# Designing a minibinder against a protein-glutamate methylesterase

The target is a protein-glutamate methylesterase from Cytophagales.

Target sequence: MSASLMINSPIKCLIIDDDIFSARIIQKFTADTDILELVGTANGGIEAASILRDTSVDVLFLDIEMPDMSGLDLLTTIQNKDLLVIVTSASREYAVEAFEQNVIDYLVKPITYSRFLIAVQKAHERLNQRQQTSAPADFTFVKVEQKLIKIYFADIQYIEALGDYVHIVSNGKKTIVYATLKATVSRFPASKFIRVHRSFIVNIDAITAVEGNNVAISNKFIPIGATYAKSVLQLLSKY

Starting binder: DERRRRKIPESLREQLEEAAEVIELMFDDPDSGVDYVIVWGGISKDNILYLFADFYNEDGEEIDSYAGYSDLDAD

The predicted pose of the binder on its target:
């Protein structure tokens, strides 16, 4: 798949502009840009709200100079929906205010395709960053032989690499997974799990003591490898 | 005096000529699949000139379009 963990589905966009010419231009540019899917057009805030209620939208092309609605006031309404906003306007006059509302870009009419593409690429990059920073669930699924087993992170005490397998130890139960420690750790929240050894990852919440170069978890001492010692001690010194 | 106020903007003439060239190319190309075109446009409230040519196949599906635009205040 994509090396960037890019969004593989089209970016869904909505046009809010009461000017049929401006809306048509953006519509054409969207049709010419294969990563975009136009889900609707609206000529005002009421129609836009209806579409936003009933349809998933990633990016909004918003004209701030509509006669019956302040586009700047509308920005405050939609800023709390995780919508990415690209403002359109005949004037640069409102650009500072728009960027204070965290819009992605500000397009001055007449909109050229090259400027449109730049704004779309900014939105694309922002959406990809969100996917990478989305909070994971409080569990994961691991493949054991022919089936997927659900494991809650809070139940895990430590993970040990043994040969071609990792052993996930949780409350007296071992789950044996054909995987590397590196591949397994990438699925775990970094705020709760720390690698202490080339062969061990531990749940910070399960540590009962640190003695010499070991961490104590339940009734087991897990060694801290030399290359991991500084990061482990630095993290634990916060407590 | 009246002639000066009714003069066709040069950008409109240029866009009409460009649109005519695109229309000719689409209809002269036997592989385009074009059956008819709708030409429309106008001057927006922001004094921007727009001209569109929307191309349709025999099933009424839009298969391509042309858009020309210029800011009349930039002159």
């Amino acid at each position: 798949m994509s090396a960037s963990l890019m969004i593989n589905s089209p970016i869904k966009c909505l046009i809010i502009d009461d000017d049929i010419f401006s809306a048509r231009i953006i519509q054409k540019f969207t049709a010419d840009t294969d990563i975009l899917e136009l889900v609707g057009t609206a000529n005002g805030g009421i129609e836009a709200a209806s579409i936003l209620r009933d349809t998933s939208v990633d990016v909004l092309f918003l004209d701030i100079e509509m006669p019956d609605m302040s586009g700047l006031d509308l920005l405050t309404t939609i800023q709390n929906k995780d919508l990415l906003v690209i403002v359109t306007s005949a004037s640069r006059e409102y650009a500072v205010e728009a960027f204070e509302q965290n819009v992605i870009d500000y397009l001055v009419k007449p909109i050229t395709y090259s400027r449109f593409l730049i704004a779309v690429q900014k939105a694309h990059e922002r959406l990809n960053q969100r996917q990478q920073t989305s909070a994971p669930a409080d569990f994961t699924f691991v493949k054991v032989e022919q089936k997927l087993i659900k494991i809650y992170f809070a139940d895990i005490q430590y993970i040990e690499a043994l040969g071609d397998y990792v052993h996930i130890v949780s409350n007296g139960k071992k789950t044996i997974v054909y995987a590397t420690l590196k591949a397994t750790v990438s699925r775990f929240p970094a705020s709760k799990f720390i690698r202490v050894h080339r062969s061990f990852i531990v749940n910070i919440d399960a540590i009962t003591a640190v003695e010499g170069n070991n961490v104590a978890i339940s009734n087991k001492f897990i060694p801290i490898g030399a290359t991991y010692a500084k990061s482990v001690l630095q993290l634990l010194s916060k407590y | 005096d009246e002639r000066r106020r009714r003069k066709i903007p040069e950008s409109l003439r240029e866009q009409l000529e460009e649109a005519a060239e695109v229309i000719e190319l689409m209809f002269d190309d036997p592989d385009s699949g074009v059956d008819y075109v709708i030409v429309w446009g106008g001057i927006s409230k922001d004094n921007i000139l727009y001209l569109f040519a929307d191309f349709y196949n025999e099933d009424g599906e839009e298969i391509d379009s042309y858009a020309g635009y210029s800011d009349l205040d930039a002159d």

All structures and binding outcomes here are computed predictions, not measurements.

## The sheet edge and the loop at 45–46

Glu62Gln + Ala67Glu comes out behind the starting binder, the initial reference, in the prediction. Gln62 gives up the salt bridge to target Arg24, and Glu67 takes it over while touching target Ile25 and Lys28. Relocating the charge seems to disturb its neighbors: binder Ser65 loses its backbone hydrogen bond to Lys28, and binder Tyr69 loses contact with target Ile25 and Phe29.

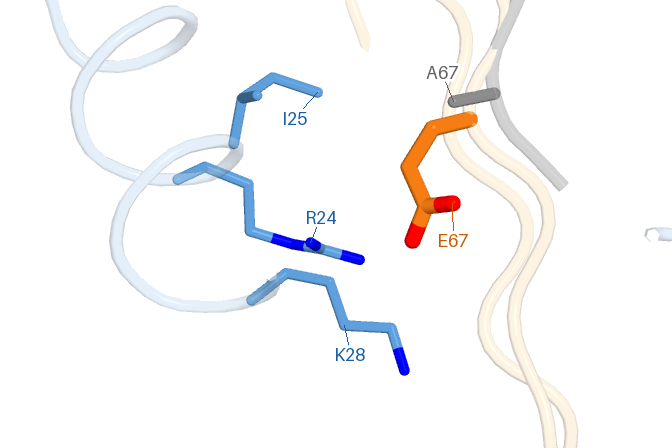
Ala67Glu beside target Arg24, Ile25 and Lys28, with the old side chain gray, the new one orange and target residues blue. Only one of the repeated predictions is pictured each time, with dashes for its possible hydrogen bonds; a bond that most other predictions lack is treated as absent in the text.

Asp46Asn + Ser70Tyr is far less likely to bind, by the model, and has no reliable placement. Asp46 rests on target Ala90 near the acidic Asp19 and Glu65, so removing its charge might have eased repulsion. Ser70 has no stable target contact, and these contacts leave the loss unexplained.

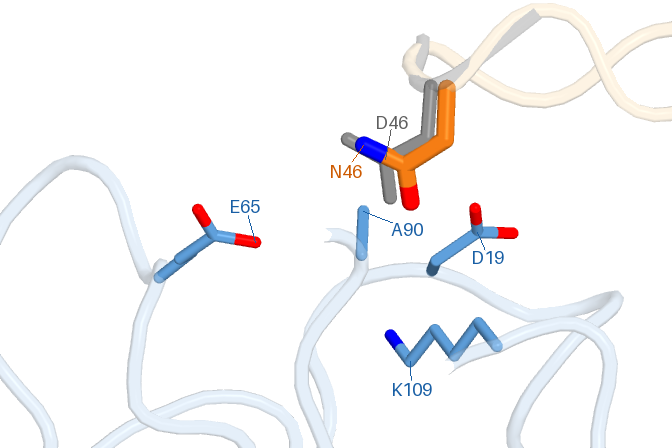
Asp46Asn near target Asp19, Glu65, Ala90 and Lys109.

Lys45Leu + Phe52Thr also falls far behind in the prediction, with no dependable pose. Leucine cannot reproduce Lys45's salt bridge to target Asp18 or its hydrogen bond to the target Glu65 backbone. Threonine offers much less surface than Phe52, which lies against target Phe21, Arg24 and Ile25. Either loss could be responsible.

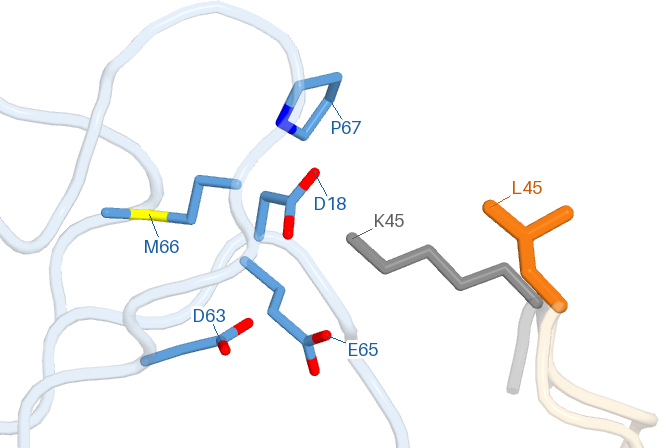
Lys45Leu near target Asp18, Asp63 and Glu65.

## The aromatic face of the sheet

The model makes Tyr50Asn + Asp54Val much less likely to bind and cannot place it with confidence. In the reference, Tyr50 covers target Phe21 and Ile25 and hydrogen-bonds to Ser22, while Asp54 pairs with target Arg24. The variant removes both a ring from a hydrophobic patch and a complementary charge.

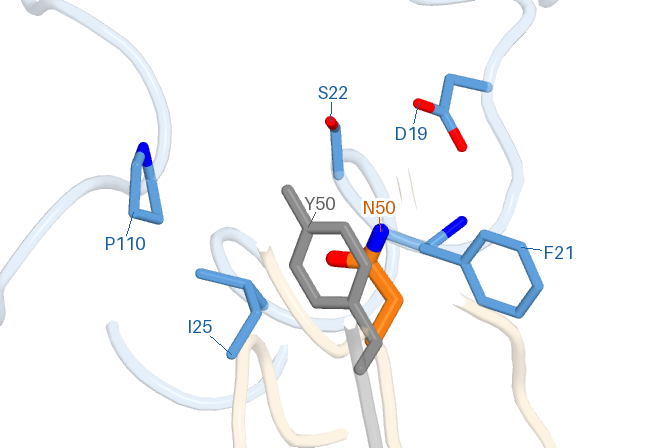
Tyr50Asn near target Phe21, Ser22 and Ile25.

Phe52Val + Tyr69Glu trails by a wide predicted margin, its pose uncertain. Tyr69 spans target Ile25, Phe29, Pro110, Ile111 and Thr112 and hydrogen-bonds to the Ile111 backbone. A carboxylate probably suits this largely nonpolar site poorly, though shrinking Phe52 may matter as much.

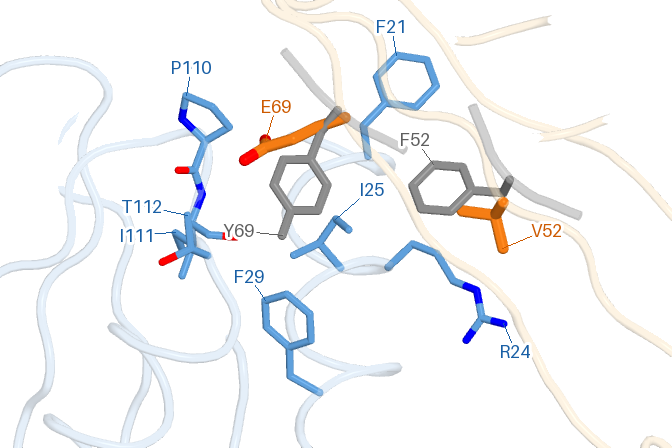
Phe52Val + Tyr69Glu among target Phe21, Ile25, Phe29 and Ile111.

With Tyr50Phe + Tyr69Phe, binding is predicted to be far less likely, and no convincing complex forms. Both rings remain, but the hydroxyls that can bond to target Ser22 and the Ile111 backbone are gone. This suggests that at least one of those polar groups matters.

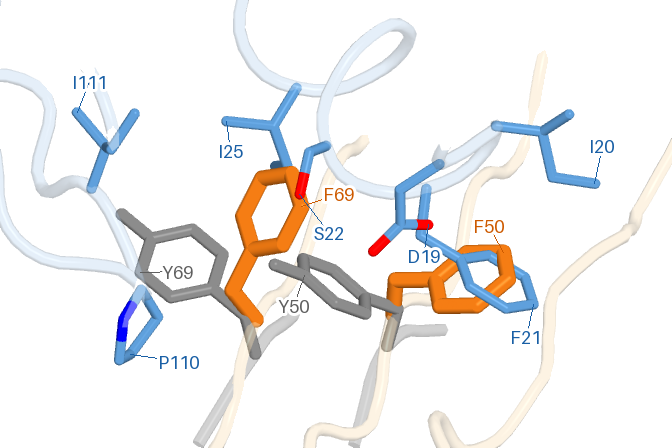
Tyr50Phe + Tyr69Phe near target Phe21, Ser22 and Ile111.

Lys45Glu + Phe52Met comes out far behind in the prediction and finds no settled position. Glu45 would put an acid where lysine pairs with target Asp18. Methionine stays hydrophobic but lacks the flat face that Phe52 presents to target Phe21, Arg24 and Ile25.

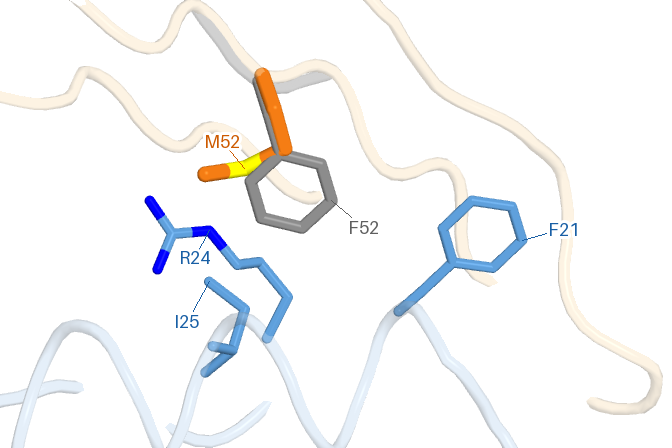
Phe52Met near target Phe21, Arg24 and Ile25.

Ser32Asp + Tyr69Gln is about level with the reference in the prediction and is not kept. Binder position 32 makes no lasting contact in either form. Gln69 loses target Phe29 and Thr112 but still touches Ile25 and Pro110 and bonds to the Ile111 backbone. A neutral hydrogen-bond donor apparently can replace the ring here.

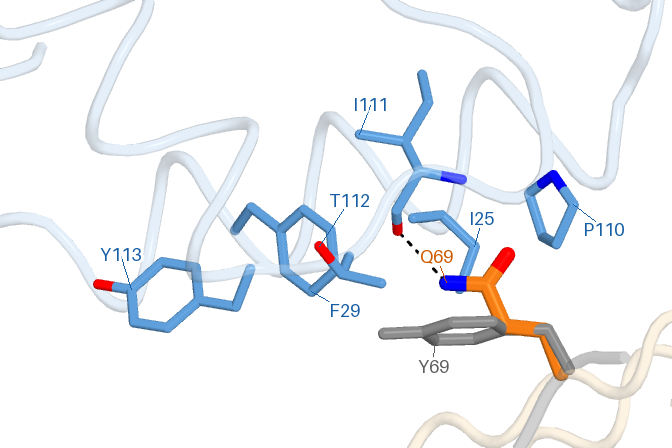
Tyr69Gln near target Ile25, Pro110 and Ile111.

## Strands 2 and 3 and the first helix

Ile48Pro + Glu62Arg is much less likely to bind, by the model, which yields no trustworthy pose. Ile48 lies against target Lys109 and Pro110, and proline, lacking a backbone NH, could distort its strand. Arg62 would replace the salt bridge to target Arg24 with a like charge.

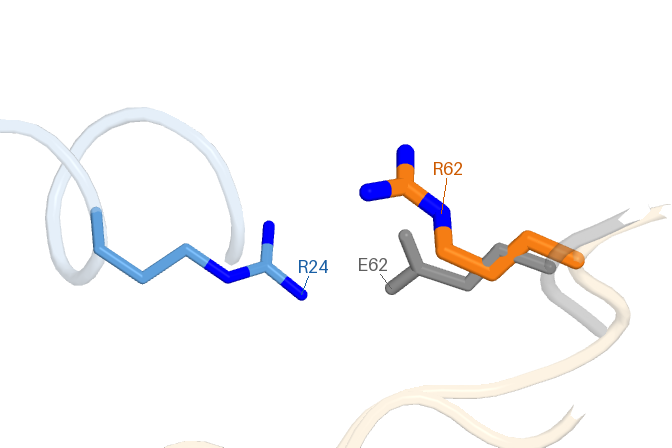
Glu62Arg beside target Arg24.

Gln15Met + Tyr69Gln comes out ahead in the prediction and becomes the reference. Gln69 again touches target Ile25 and Pro110 and bonds to the Ile111 backbone. Since it gives no gain alongside Ser32Asp, the accompanying mutation seems to matter. Neither Gln15 nor Met15 holds a target contact, so any benefit is presumably indirect, perhaps through the binder's first helix.

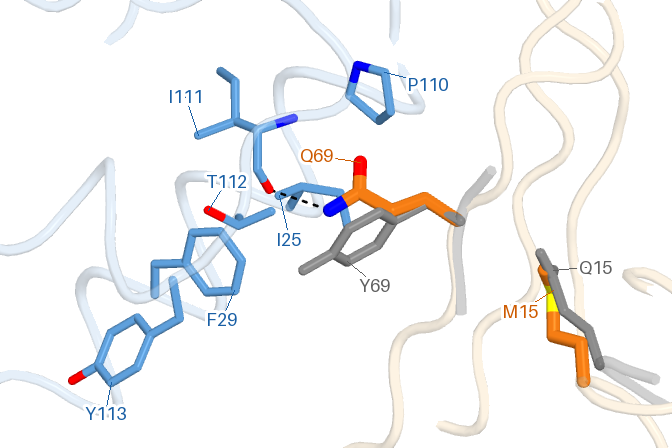
Gln15Met + Tyr69Gln, with target Ile25, Pro110 and Ile111.

Lys45Pro + Phe52Glu drops far behind this new reference in the prediction, without a credible pose. Lys45 now only grazes target Asp18 and Glu65, though proline could still reshape the loop. Glu52 would put a charge against hydrophobic target Phe21 and Ile25, a cost that nearby Arg24 may not repay.

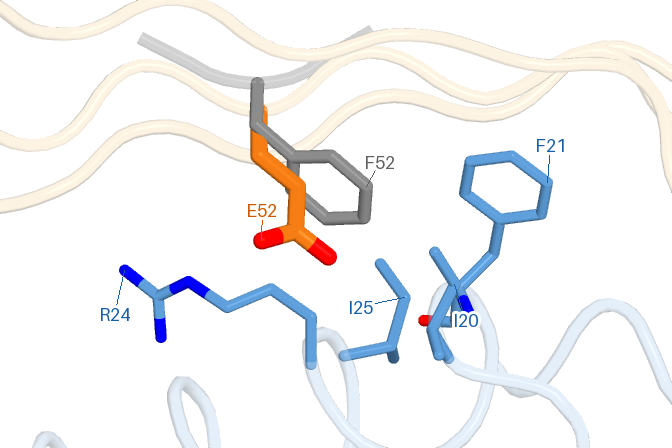
Phe52Glu near target Phe21, Arg24 and Ile25.

Pro9Arg + Tyr50Phe is more likely to bind, by the model, and both mutations are carried forward. Tyr50 has no bond to target Ser22 in the current reference, and Phe50 preserves its contacts with Phe21 and Ile25. Position 9 has no steady hold on the target before or after, while binder Asp46 gains a salt bridge to target Lys109. Neither mutation can take sole credit, but this tolerance points toward position 69 as the trouble in the earlier double-phenylalanine variant.

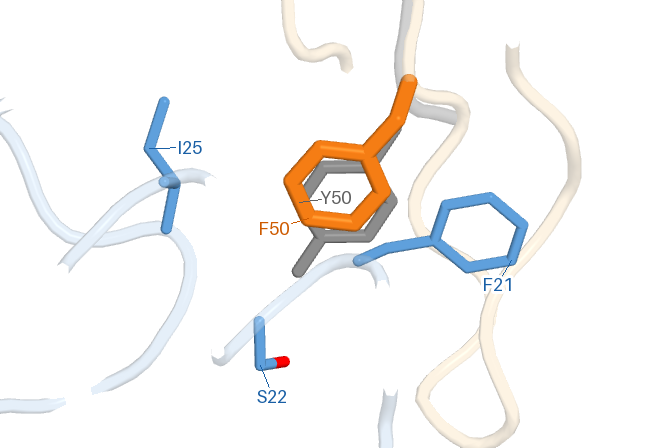
Tyr50Phe near target Phe21, Ser22 and Ile25.

## The sheet around target Arg24 and Lys28

Glu62Leu + Gly68Leu comes out behind in the prediction. Leu62 merely brushes target Arg24, where glutamate forms a salt bridge, and Leu68, like the glycine, has no stable target contact. Binder Phe52 also loses target Phe21, and binder Ser65 loses a hydrogen bond to target Lys28, suggesting a looser fit across the sheet.

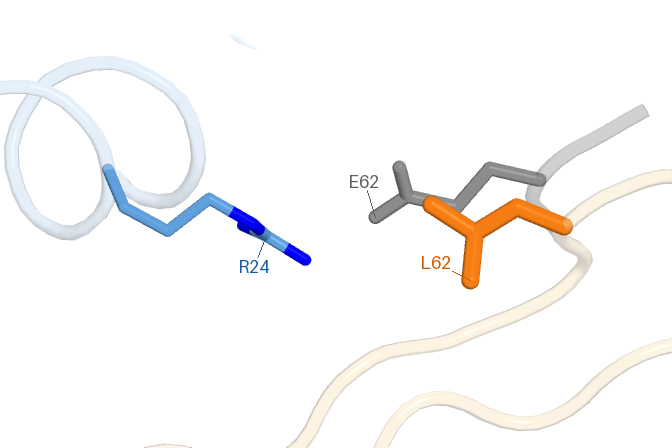
Glu62Leu beside target Arg24.

For Ile48Met + Phe52Trp, the model finds binding far less likely and the pose unresolved. Both residues remain hydrophobic, so shape is the plausible problem. Tryptophan may crowd target Phe21, Arg24 and Ile25, or flexible methionine may fit Lys109 and Pro110 less well than isoleucine.

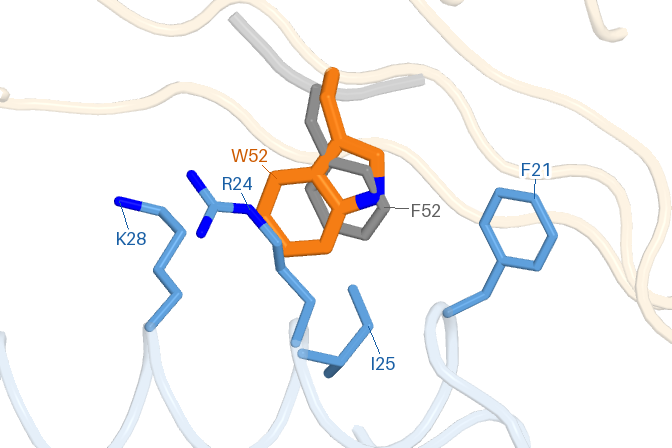
Phe52Trp near target Phe21, Arg24, Ile25 and Lys28.

Phe50Asn + Ser65Phe lands far behind in the prediction. Asn50 keeps target Phe21 but loses Ile25, and Phe65 trades serine's hydrogen bonds to target Lys28 for nonpolar contact with Lys28 and Asp32. Binder Ala67 loses Lys28, and binder Gln69 loses its bond to the target Ile111 backbone. New salt bridges from binder Asp54 and Glu62 to Lys28 apparently do not compensate.

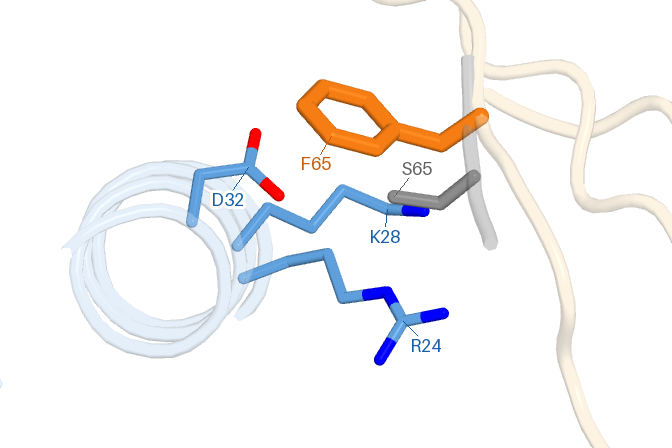
Ser65Phe near target Arg24, Lys28 and Asp32.

Gly42Glu + Glu62Trp is far less likely to bind, by the model, and cannot be positioned reliably. Gly42 sits at the edge of target Phe21, where a charged side chain may not fit. Trp62 cannot maintain the salt bridge to target Arg24.

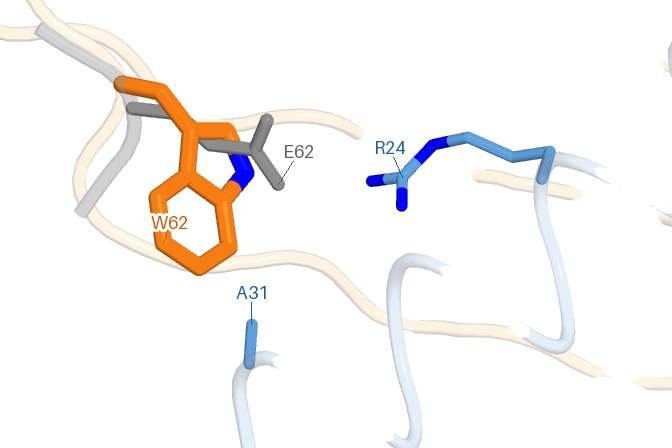
Glu62Trp near target Arg24 and Ala31.

Ile63Val + Asp73Asn comes out ahead in the prediction and is adopted. Neither position holds a target contact before or after. Elsewhere, binder Glu18 gains a salt bridge to target Lys230, and binder Val22 and Leu25 settle against target Ala226, while binder Ser65 loses one hydrogen bond to target Lys28. The added helix contacts may explain the gain, but how the mutations produce them is unclear.

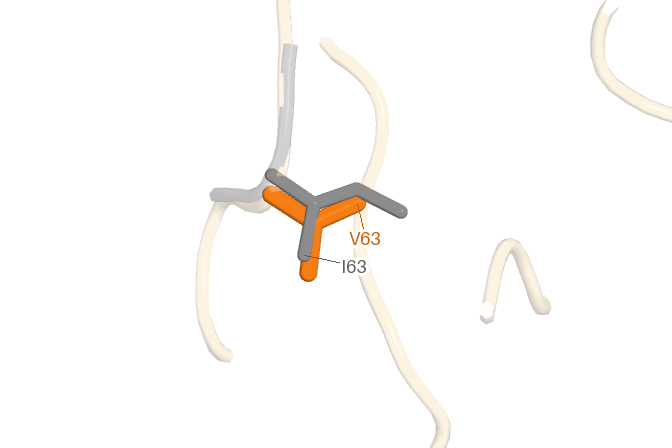
Close-up of Ile63Val, with no target residue near enough to be drawn.

## The assembled interface

The best design carries Pro9Arg + Gln15Met + Tyr50Phe + Ile63Val + Tyr69Gln + Asp73Asn. It comes out far ahead of the starting binder in the prediction, with a confidently modelled interface.

Final binder: DERRRRKIRESLREMLEEAAEVIELMFDDPDSGVDYVIVWGGISKDNILFLFADFYNEDGEEVDSYAGQSDLNAD

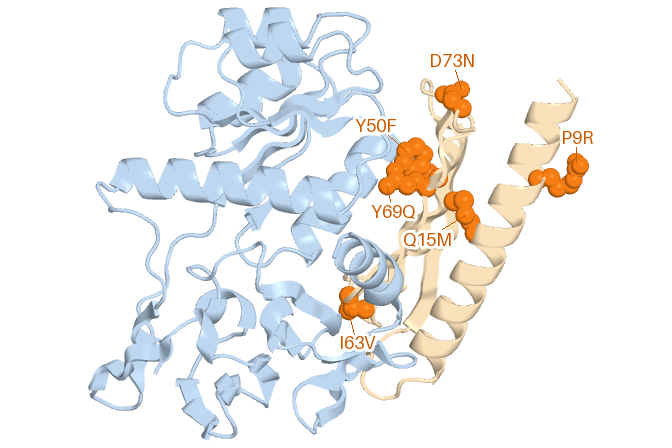
The final complex, with the target pale blue, the binder pale orange and side chains that differ from the start as orange spheres.

The predictions favor an aromatic center, with binder Trp40, Phe50 and Phe52 covering the patch around target Phe21 and Ile25. Position 50 accepts phenylalanine or tyrosine, while every variant that replaces Phe52 falls far behind, always with a second mutation. Beside this center, they favor isoleucine at 48 against target Lys109 and Pro110, and a neutral donor at 69, glutamine or tyrosine, for the Ile111 backbone.

Around the rim, the model prefers complementary charge: binder Asp54 and Glu62 for target Arg24, binder Lys45 for target Asp18 and Asp63, and binder Asp46 for target Lys109. Small binder residues, Ser65 and Ala67, suit target Lys28. A second patch sets binder Val22, Leu25, Met26, Phe55 and Asp64 against target Ala226 and Thr227, flanked by salt bridges from binder Glu18 and Asp29 to target Lys230 and Arg198.

Although paired mutations leave individual effects uncertain, the predictions argue against removing the rings at 50 and 52, neutralizing or reversing the rim charges, and placing proline at 45 or 48.